# Designing a minibinder against a polyketide cyclase family protein

A phenylalanine, the site's only aromatic residue, stands out from a leucine-rich, mostly helical stretch of our target, with two arginines nearby. The target is a polyketide cyclase / dehydrase and lipid transport protein from Gammaproteobacteria, and the design is a helical minibinder of 68 residues.

Target sequence: MTRMQHQIEIEGKPVDVLAYASTVTRWPEWHPSSLKIDGPAGALHAGARFEEDIRAGGRDGHLRWRVDEYLPGRRWSARAAGDNGLSLKLIYECAAEGNGTRFIRTLEYQFSGLALRFANLLLLKGRIDLESAASMEALRVMAHRYLAAKGALT

Starting binder: MSEKIKKHIDEFIEGLKEIVKEYKIIKKSKNPKKELKQFIINLPIYLPLFIIVFIIKIIKEIKEELKQ

This is the structural model for those sequences.
């Protein structure tokens, strides 16, 4: 199992920042690996399902997601299944920090087959880690724009 | 019997193809020089392990077939 975690400070209230991040139809706005989402609009609650086309670490994939929990302003998590026995868990956590929000993203994934497990050790893990890190700055920028447009930053 | 051994051979070949694909992706990556360095460092570590796991699986299947 591969696990990685990234964090960033984002301007806005935790409830608003988490609501934006859990609005999965907007993931392509800030996550470089997210190409297309097929799912409900708005922040998704526990039990919601959605599908995603990705390109992560130079490899295309399709993920079928289910939201596990949504505690507004605190935590959002979901699980996915993909091709080649890929299983994935995503966890968002928020806490107030200064005048904004500390946003923490945890990604856990594994492949069931040896081929992609070794490819993951070679280069794929490192590429996904860099893409995940880059998504944090993009999230900060795009969340700010979204919340400013809705008048939620004041 | 021989189907299980053939399955392991197919998985090994697919693994080699995935390693070649990882190398090909380096050319299109954001940082090809860094990724090539990581590939050269990692391959001598993990490729022998991949081969050893394959050999162990083949030996295990041959032993199971000989028990009959």
């Amino acid at each position: 199992m591969t696990r990685m975690q990234h964090q960033i400070e984002i301007e806005g209230k935790p409830v608003d920042v988490l609501a934006y991040a859990s609005t999965v139809t907007r993931w392509p706005e800030w996550h470089p690996s997210s190409l297309k989402i097929d799912g409900p609009a708005g922040a998704l609650h526990a039990g919601a399902r959605f599908e995603e086309d990705i390109r992560a670490g130079g490899r295309d994939g399709h993920l079928r997601w289910r939201v596990d929990e949504y505690l507004p302003g605190r935590r959002w998590s979901a699980r996915a299944a993909g091709d080649n026995g890929l299983s994935l868990k995503l966890i968002y956590e928020c806490a107030a920090e200064g005048n904004g929000t500390r946003f923490i993203r945890t990604l856990e994934y594994q492949f069931s087959g040896l081929a992609l497990r070794f490819a993951n050790l070679l280069l794929l893990k490192g590429r996904i880690d860099l893409e995940s890190a880059a998504s944090m700055e993009a999230l900060r920028v795009m969340a700010h724009r979204y919340l400013a447009a809705k008048g939620a930053l004041t | 019997m021989s189907e299980k051994i053939k399955k392991h051979i197919d998985e090994f070949i697919e693994g080699l193809k995935e390693i070649v694909k990882e190398y090909k992706i380096i050319k299109k990556s954001k940082n090809p020089k860094k990724e090539l360095k990581q590939f050269i460092i990692n391959l001598p570590i993990y490729l022998p392990l991949f081969i050893i796991v394959f050999i162990i699986k083949i030996i295990k299947e041959i032993k199971e077939e000989l028990k009959q």

Every structure here is computed, and every verdict on binding is a prediction from a modelled interface, not a measurement.

In the starting model, binder helix 1 faces the target's R59 and R127, while helix 2 runs along the target's hydrophobic stretch from L114 to L123. Each round makes one mutation in the parent sequence, meaning the best design so far, and only improvements are carried forward.

Round 1. E22D is a large predicted regression from the parent sequence. On binder helix 1, E22 forms salt bridges with the target's R59 and R127, makes a backbone hydrogen bond with R127, and rests against A119 and L123. Aspartate keeps the charge on a shorter arm, yet gives no reliable bound model. It may hold its polar end too close to the nonpolar target residues.

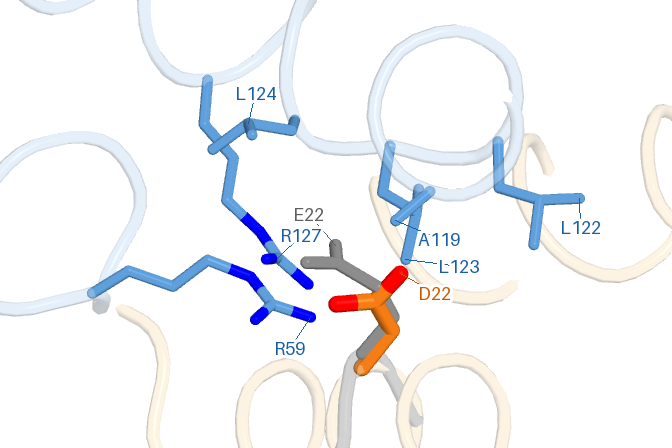
E22D overlaid on the parent's pose, with the old side chain gray, the new one orange, and target residues including R59, L123 and R127 blue. These views use one predicted model apiece and draw its polar contacts as dashes; some don't hold up in repeat predictions, and the text doesn't count them.

Round 2. The predicted outcome of N42A for target engagement is essentially no change. N42, on binder helix 2, touches the target's L122 and hydrogen bonds to its backbone. Alanine gives up that bond but touches both F118 and L122, while binder I25 and E35 stop packing against R127 and binder F39 leaves L123. The new nonpolar contact may offset these losses.

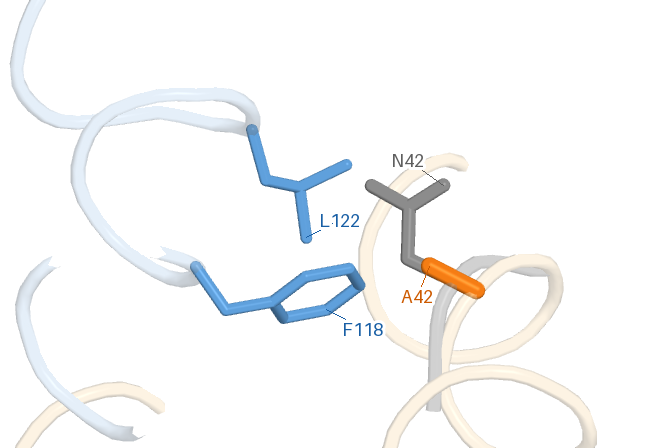
N42A in the variant's pose, beside target F118 and L122.

Round 3. Predicted affinity after I25T is sharply reduced. I25, on binder helix 1, lies against the target's G58 and R127. Threonine is smaller and carries a hydroxyl, and the binder can no longer be placed with confidence. Glycine leaves its backbone exposed, and a larger nonpolar side chain probably covers it better.

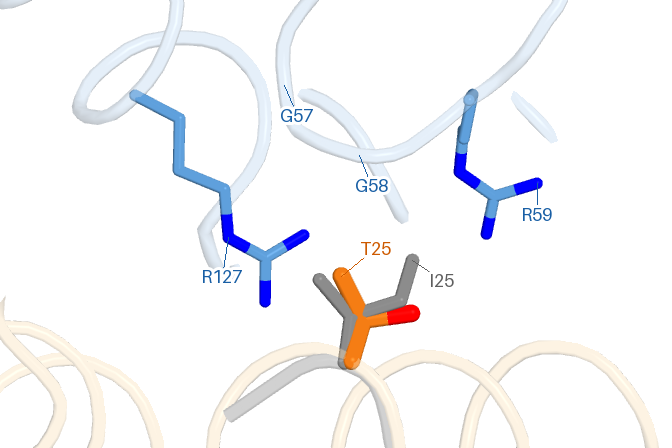
I25T overlaid on the parent's pose, near target G57, G58 and R127.

Round 4. Set against the parent sequence, Q38F is computed to be about equivalent. Q38 on binder helix 2 touches the target's L123, and phenylalanine reaches L122 as well. A ring is a reasonable partner for leucines, but the extra contact brings no clear gain, so glutamine stays.

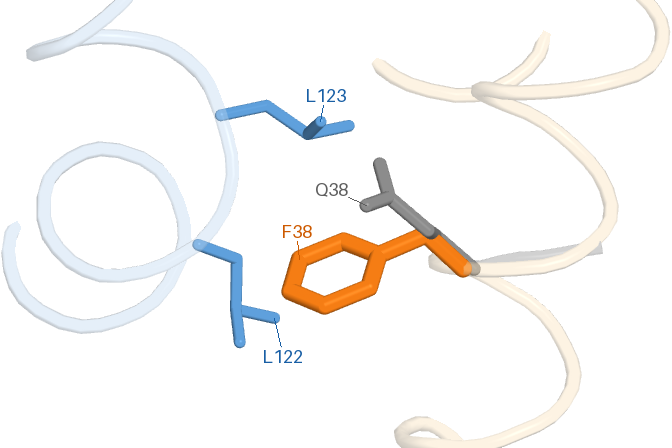
Q38F in the variant's pose, beside target L122 and L123.

Round 5. E18D marks a steep predicted regression from the parent sequence. E18, on binder helix 1, meets the target's R59 through a salt bridge and a backbone hydrogen bond, and also leans on L116. No convincing complex emerges with aspartate, which may be too short to make the same contacts.

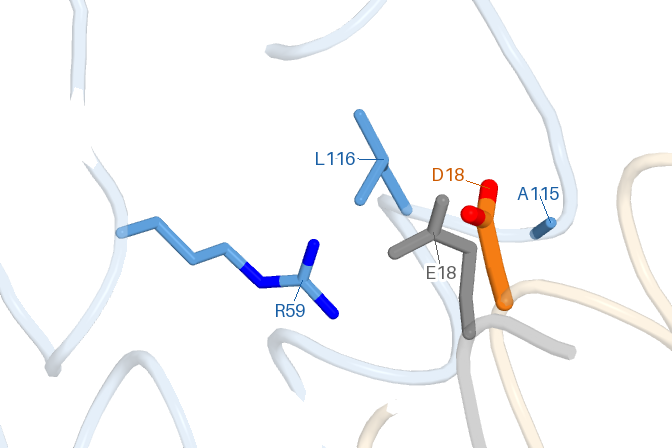
E18D with target R59, A115 and L116.

Round 6. The outcome of N42Q for target engagement is a predicted loss. Glutamine keeps the amide that bonds to the backbone of the target's L122 but extends it by one carbon, and the pose becomes uncertain. Since alanine is tolerated here, extra length is a likelier cause than a missing hydrogen bond.

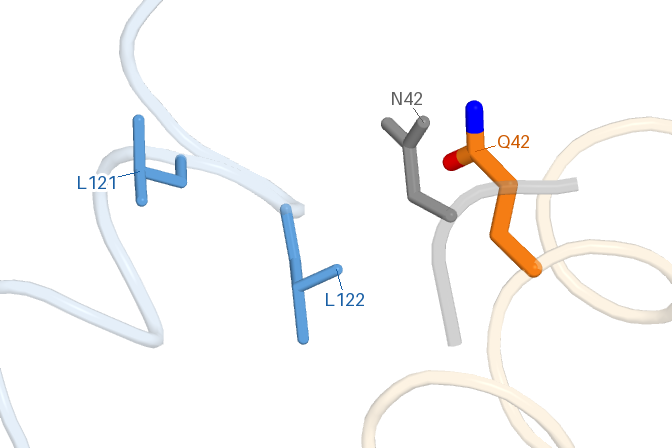
N42Q with target L121 and L122.

Round 7. Modelled affinity after E18L is reduced. Leucine could in principle suit the target's L116, but it cannot form a salt bridge with R59, and no dependable pose is found. Nonpolar contact alone seems insufficient at this position.

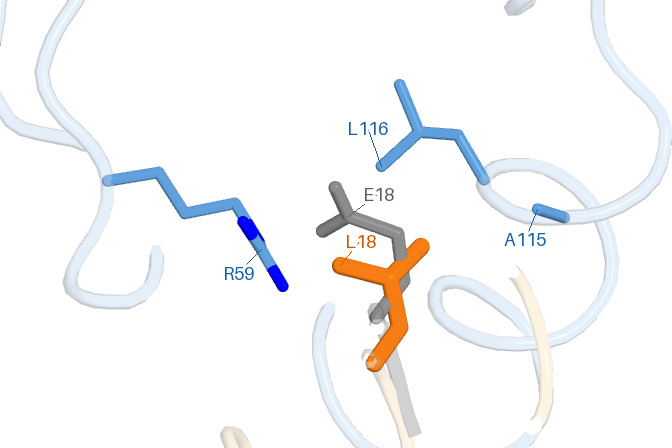
E18L with target R59, A115 and L116.

Round 8. Compared with the parent sequence, I19N is predicted to be far worse. I19 on binder helix 1 nestles against the target's L122, whereas the asparagine variant has no settled placement. Burying an amide against leucine probably costs hydrogen bonds to water without replacing them.

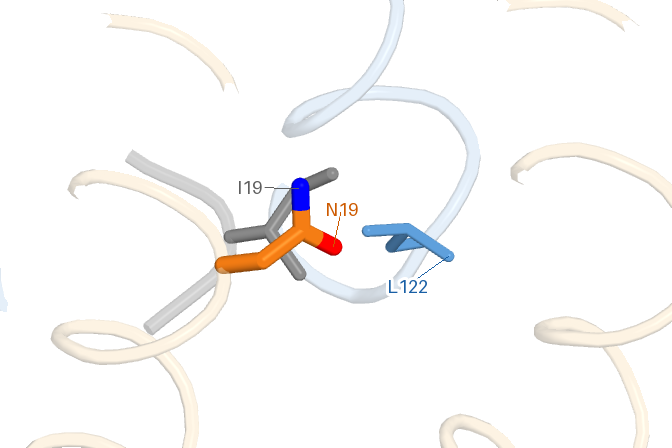
I19N overlaid on the parent's pose, beside target L122.

Round 9. E18K is a major predicted step back from the parent sequence. It swaps the acidic partner of the target's R59 for a positive charge, and no trustworthy pose results. Repulsion is plausible, and together with aspartate and leucine, this suggests that binder position 18 needs both negative charge and reach.

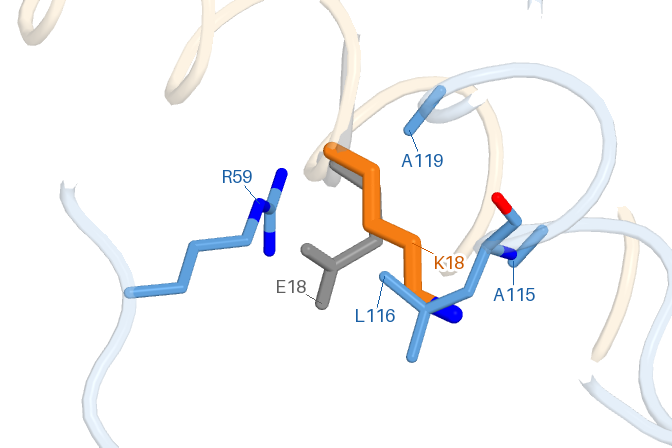
E18K overlaid on the parent's pose, near target R59, L116 and A119.

Round 10. The expected effect of N42S on target engagement is negligible. Like alanine, serine touches the target's F118 and L122 without the backbone hydrogen bond, and the same packing by binder I25, E35 and F39 drops away. Small residues appear to fit, but asparagine is retained.

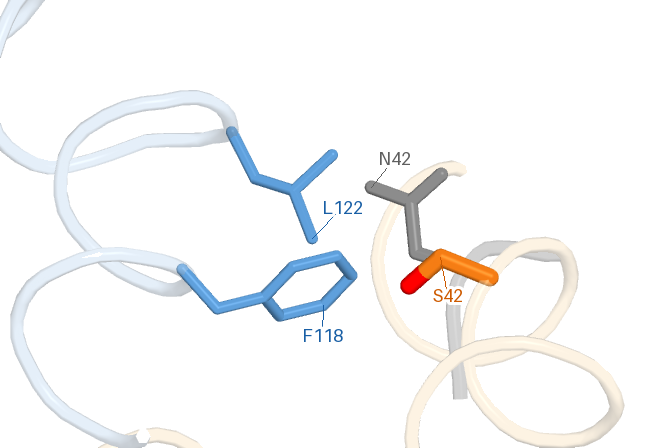
N42S in the variant's pose, beside target F118 and L122.

Round 11. Predicted affinity after Y46M is roughly unchanged. Y46 on binder helix 2 covers the target's L121 and L122. Methionine touches the target's F118 instead, and binder F50 loses its contact with that ring. One hydrophobic arrangement seems to substitute for another, and tyrosine stays.

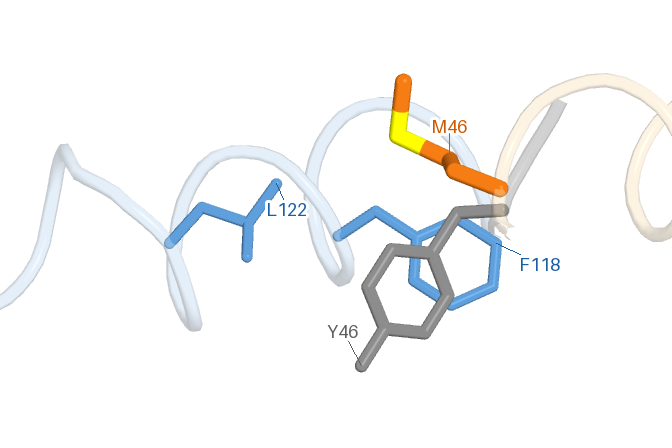
Y46M in the variant's pose, beside target F118 and L122.

Round 12. Against the parent sequence, E22N is computed to be much worse. Asparagine cannot reproduce glutamate's salt bridges to the target's R59 and R127, and the bound arrangement is unresolved. Charged aspartate also fares badly, so the shared problem may be a short polar group near the target's A119 and L123.

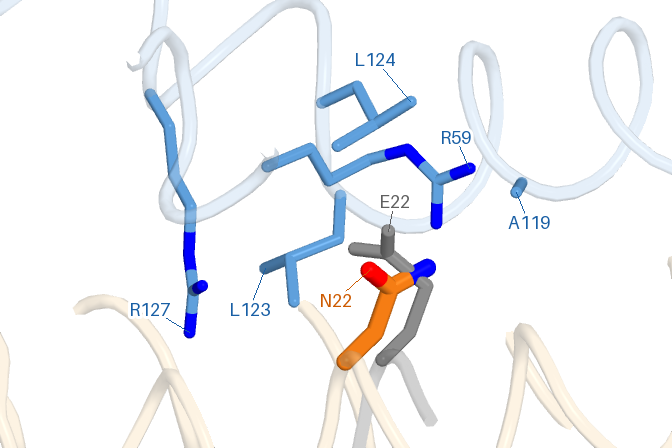
E22N with target R59, A119, L123 and R127.

Round 13. I25N is a severe predicted regression from the parent sequence. An amide replaces the hydrocarbon lying on the target's G58 and R127, leaving no credible pose. As with threonine, the likely cause is lost nonpolar packing.

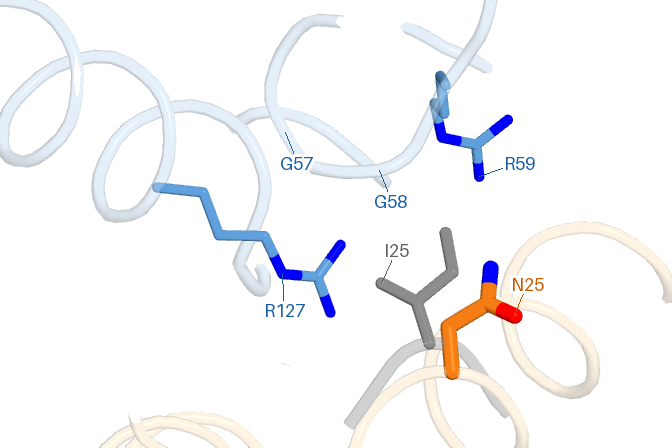
I25N overlaid on the parent's pose, near target G57, G58 and R127.

Round 14. The modelled outcome of K57E for target engagement is a loss. K57, on binder helix 2, only grazes the target's L114, yet reversing its charge leaves the binder's placement in doubt. The contacts do not explain this result.

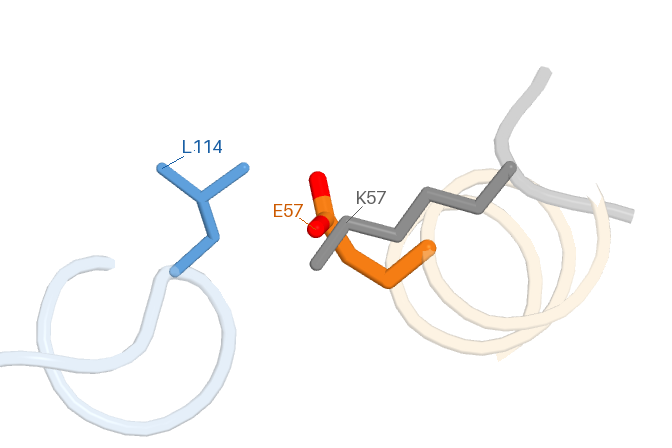
K57E with target L114.

Round 15. Expected affinity after I25V is reduced. Valine is branched and nonpolar like isoleucine but one carbon smaller, and it too yields no reliable complex. The setback is milder than with threonine or asparagine, suggesting that both size and hydrophobicity matter beside the target's G58 and R127.

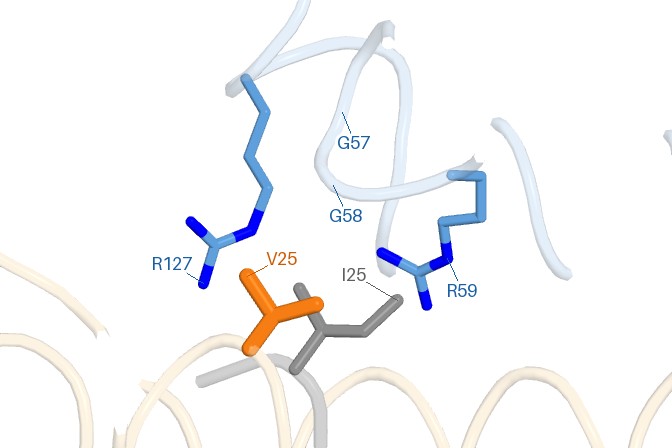
I25V with target G57, G58, R59 and R127.

Round 16. Relative to the parent sequence, E22A is predicted to be far better. Alanine gives up the salt bridges to the target's R59 and R127, keeping only the contact with L123, and its neighbours adjust. Binder E18, I19 and I25 gain contacts with the target's A119, F118 and L123, respectively. Meanwhile E18 loses its backbone hydrogen bond with R59 and its contact with L116, and binder F39 leaves L123. A small nonpolar residue may let helix 1 settle against the hydrophobic stretch without burying a polar group, as aspartate or asparagine would. E22A joins the parent sequence.

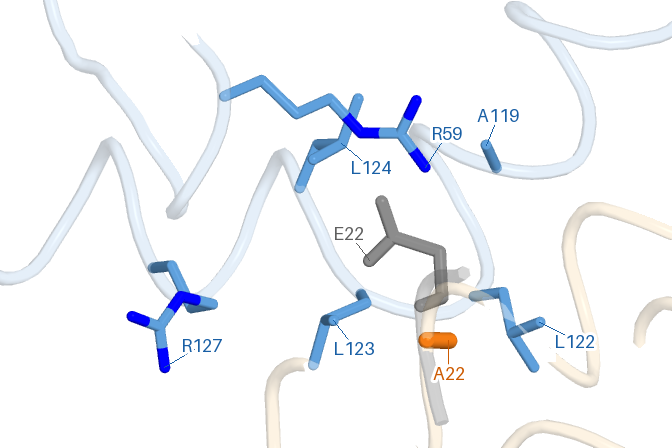
E22A with target R59, A119, L123 and R127.

Round 17. F39L is a predicted improvement on the parent sequence, which now carries A22. On binder helix 2, both the old phenylalanine and the new leucine sit against the target's L122. The visible gain is nearby, where binder N42 adds a hydrogen bond to the backbone of the target's L121. The smaller side chain may allow a closer approach, and F39L is carried forward.

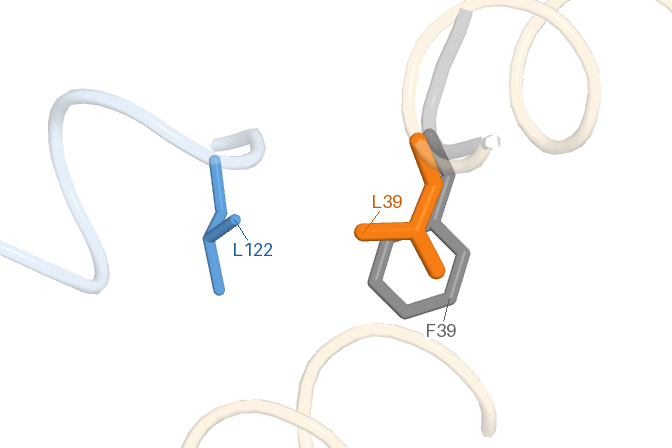
F39L with target L122.

Round 18. The predicted outcome of L43W for target engagement is a heavy loss. L43 on binder helix 2 also rests on the target's L122, and with tryptophan there is no well-defined pose. Its double ring is probably too bulky for this spot, so leucine stays.

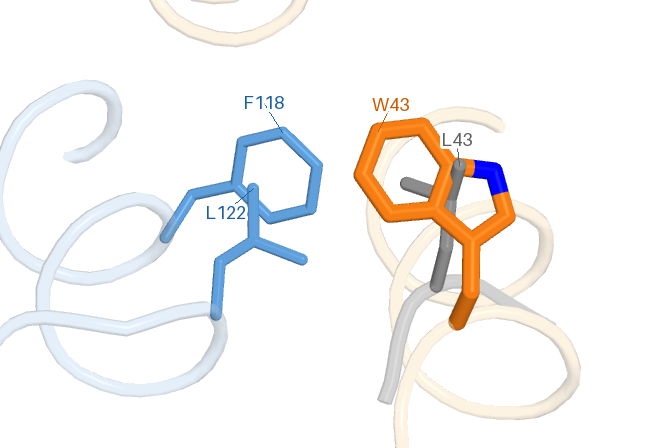
L43W overlaid on the parent's pose, beside target F118 and L122.

The best design combines E22A and F39L. It has a confidently modelled interface and is predicted to bind far better than the start.

Final binder: MSEKIKKHIDEFIEGLKEIVKAYKIIKKSKNPKKELKQLIINLPIYLPLFIIVFIIKIIKEIKEELKQ

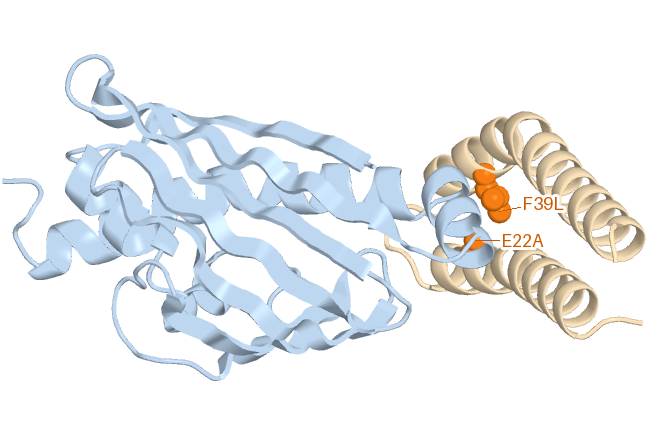
The whole final complex, with the target pale blue, the binder pale orange, and the side chains changed by E22A and F39L as orange spheres.

So what does this target want? The predictions favor a closely fitting nonpolar face along its hydrophobic stretch. In the final model, binder A22, I25 and I26 meet the target's L123, while binder L39 and L43 meet L122. Binder I19, Y46, L47 and F50 gather around the target's F118. Polar contacts complete the interface: binder E18 and E35 pair with the target's R59 and R127, and binder E11 and N42 hydrogen bond to its backbone.

On the binder, the favored choices are alanine at 22, leucine at 39 and 43, isoleucine at 19 and 25, and glutamate at 18. There is latitude for phenylalanine at 38, alanine or serine at 42, and methionine at 46, at least in the starting design. The predictions argue against short polar residues at 19, 22 and 25, even a modest trim at 25, shortening or removing the acid at 18, extra bulk at 42 or 43, and charge reversal at 57. Above all, they favor a small nonpolar residue at 22 over a glutamate that bridges both target arginines.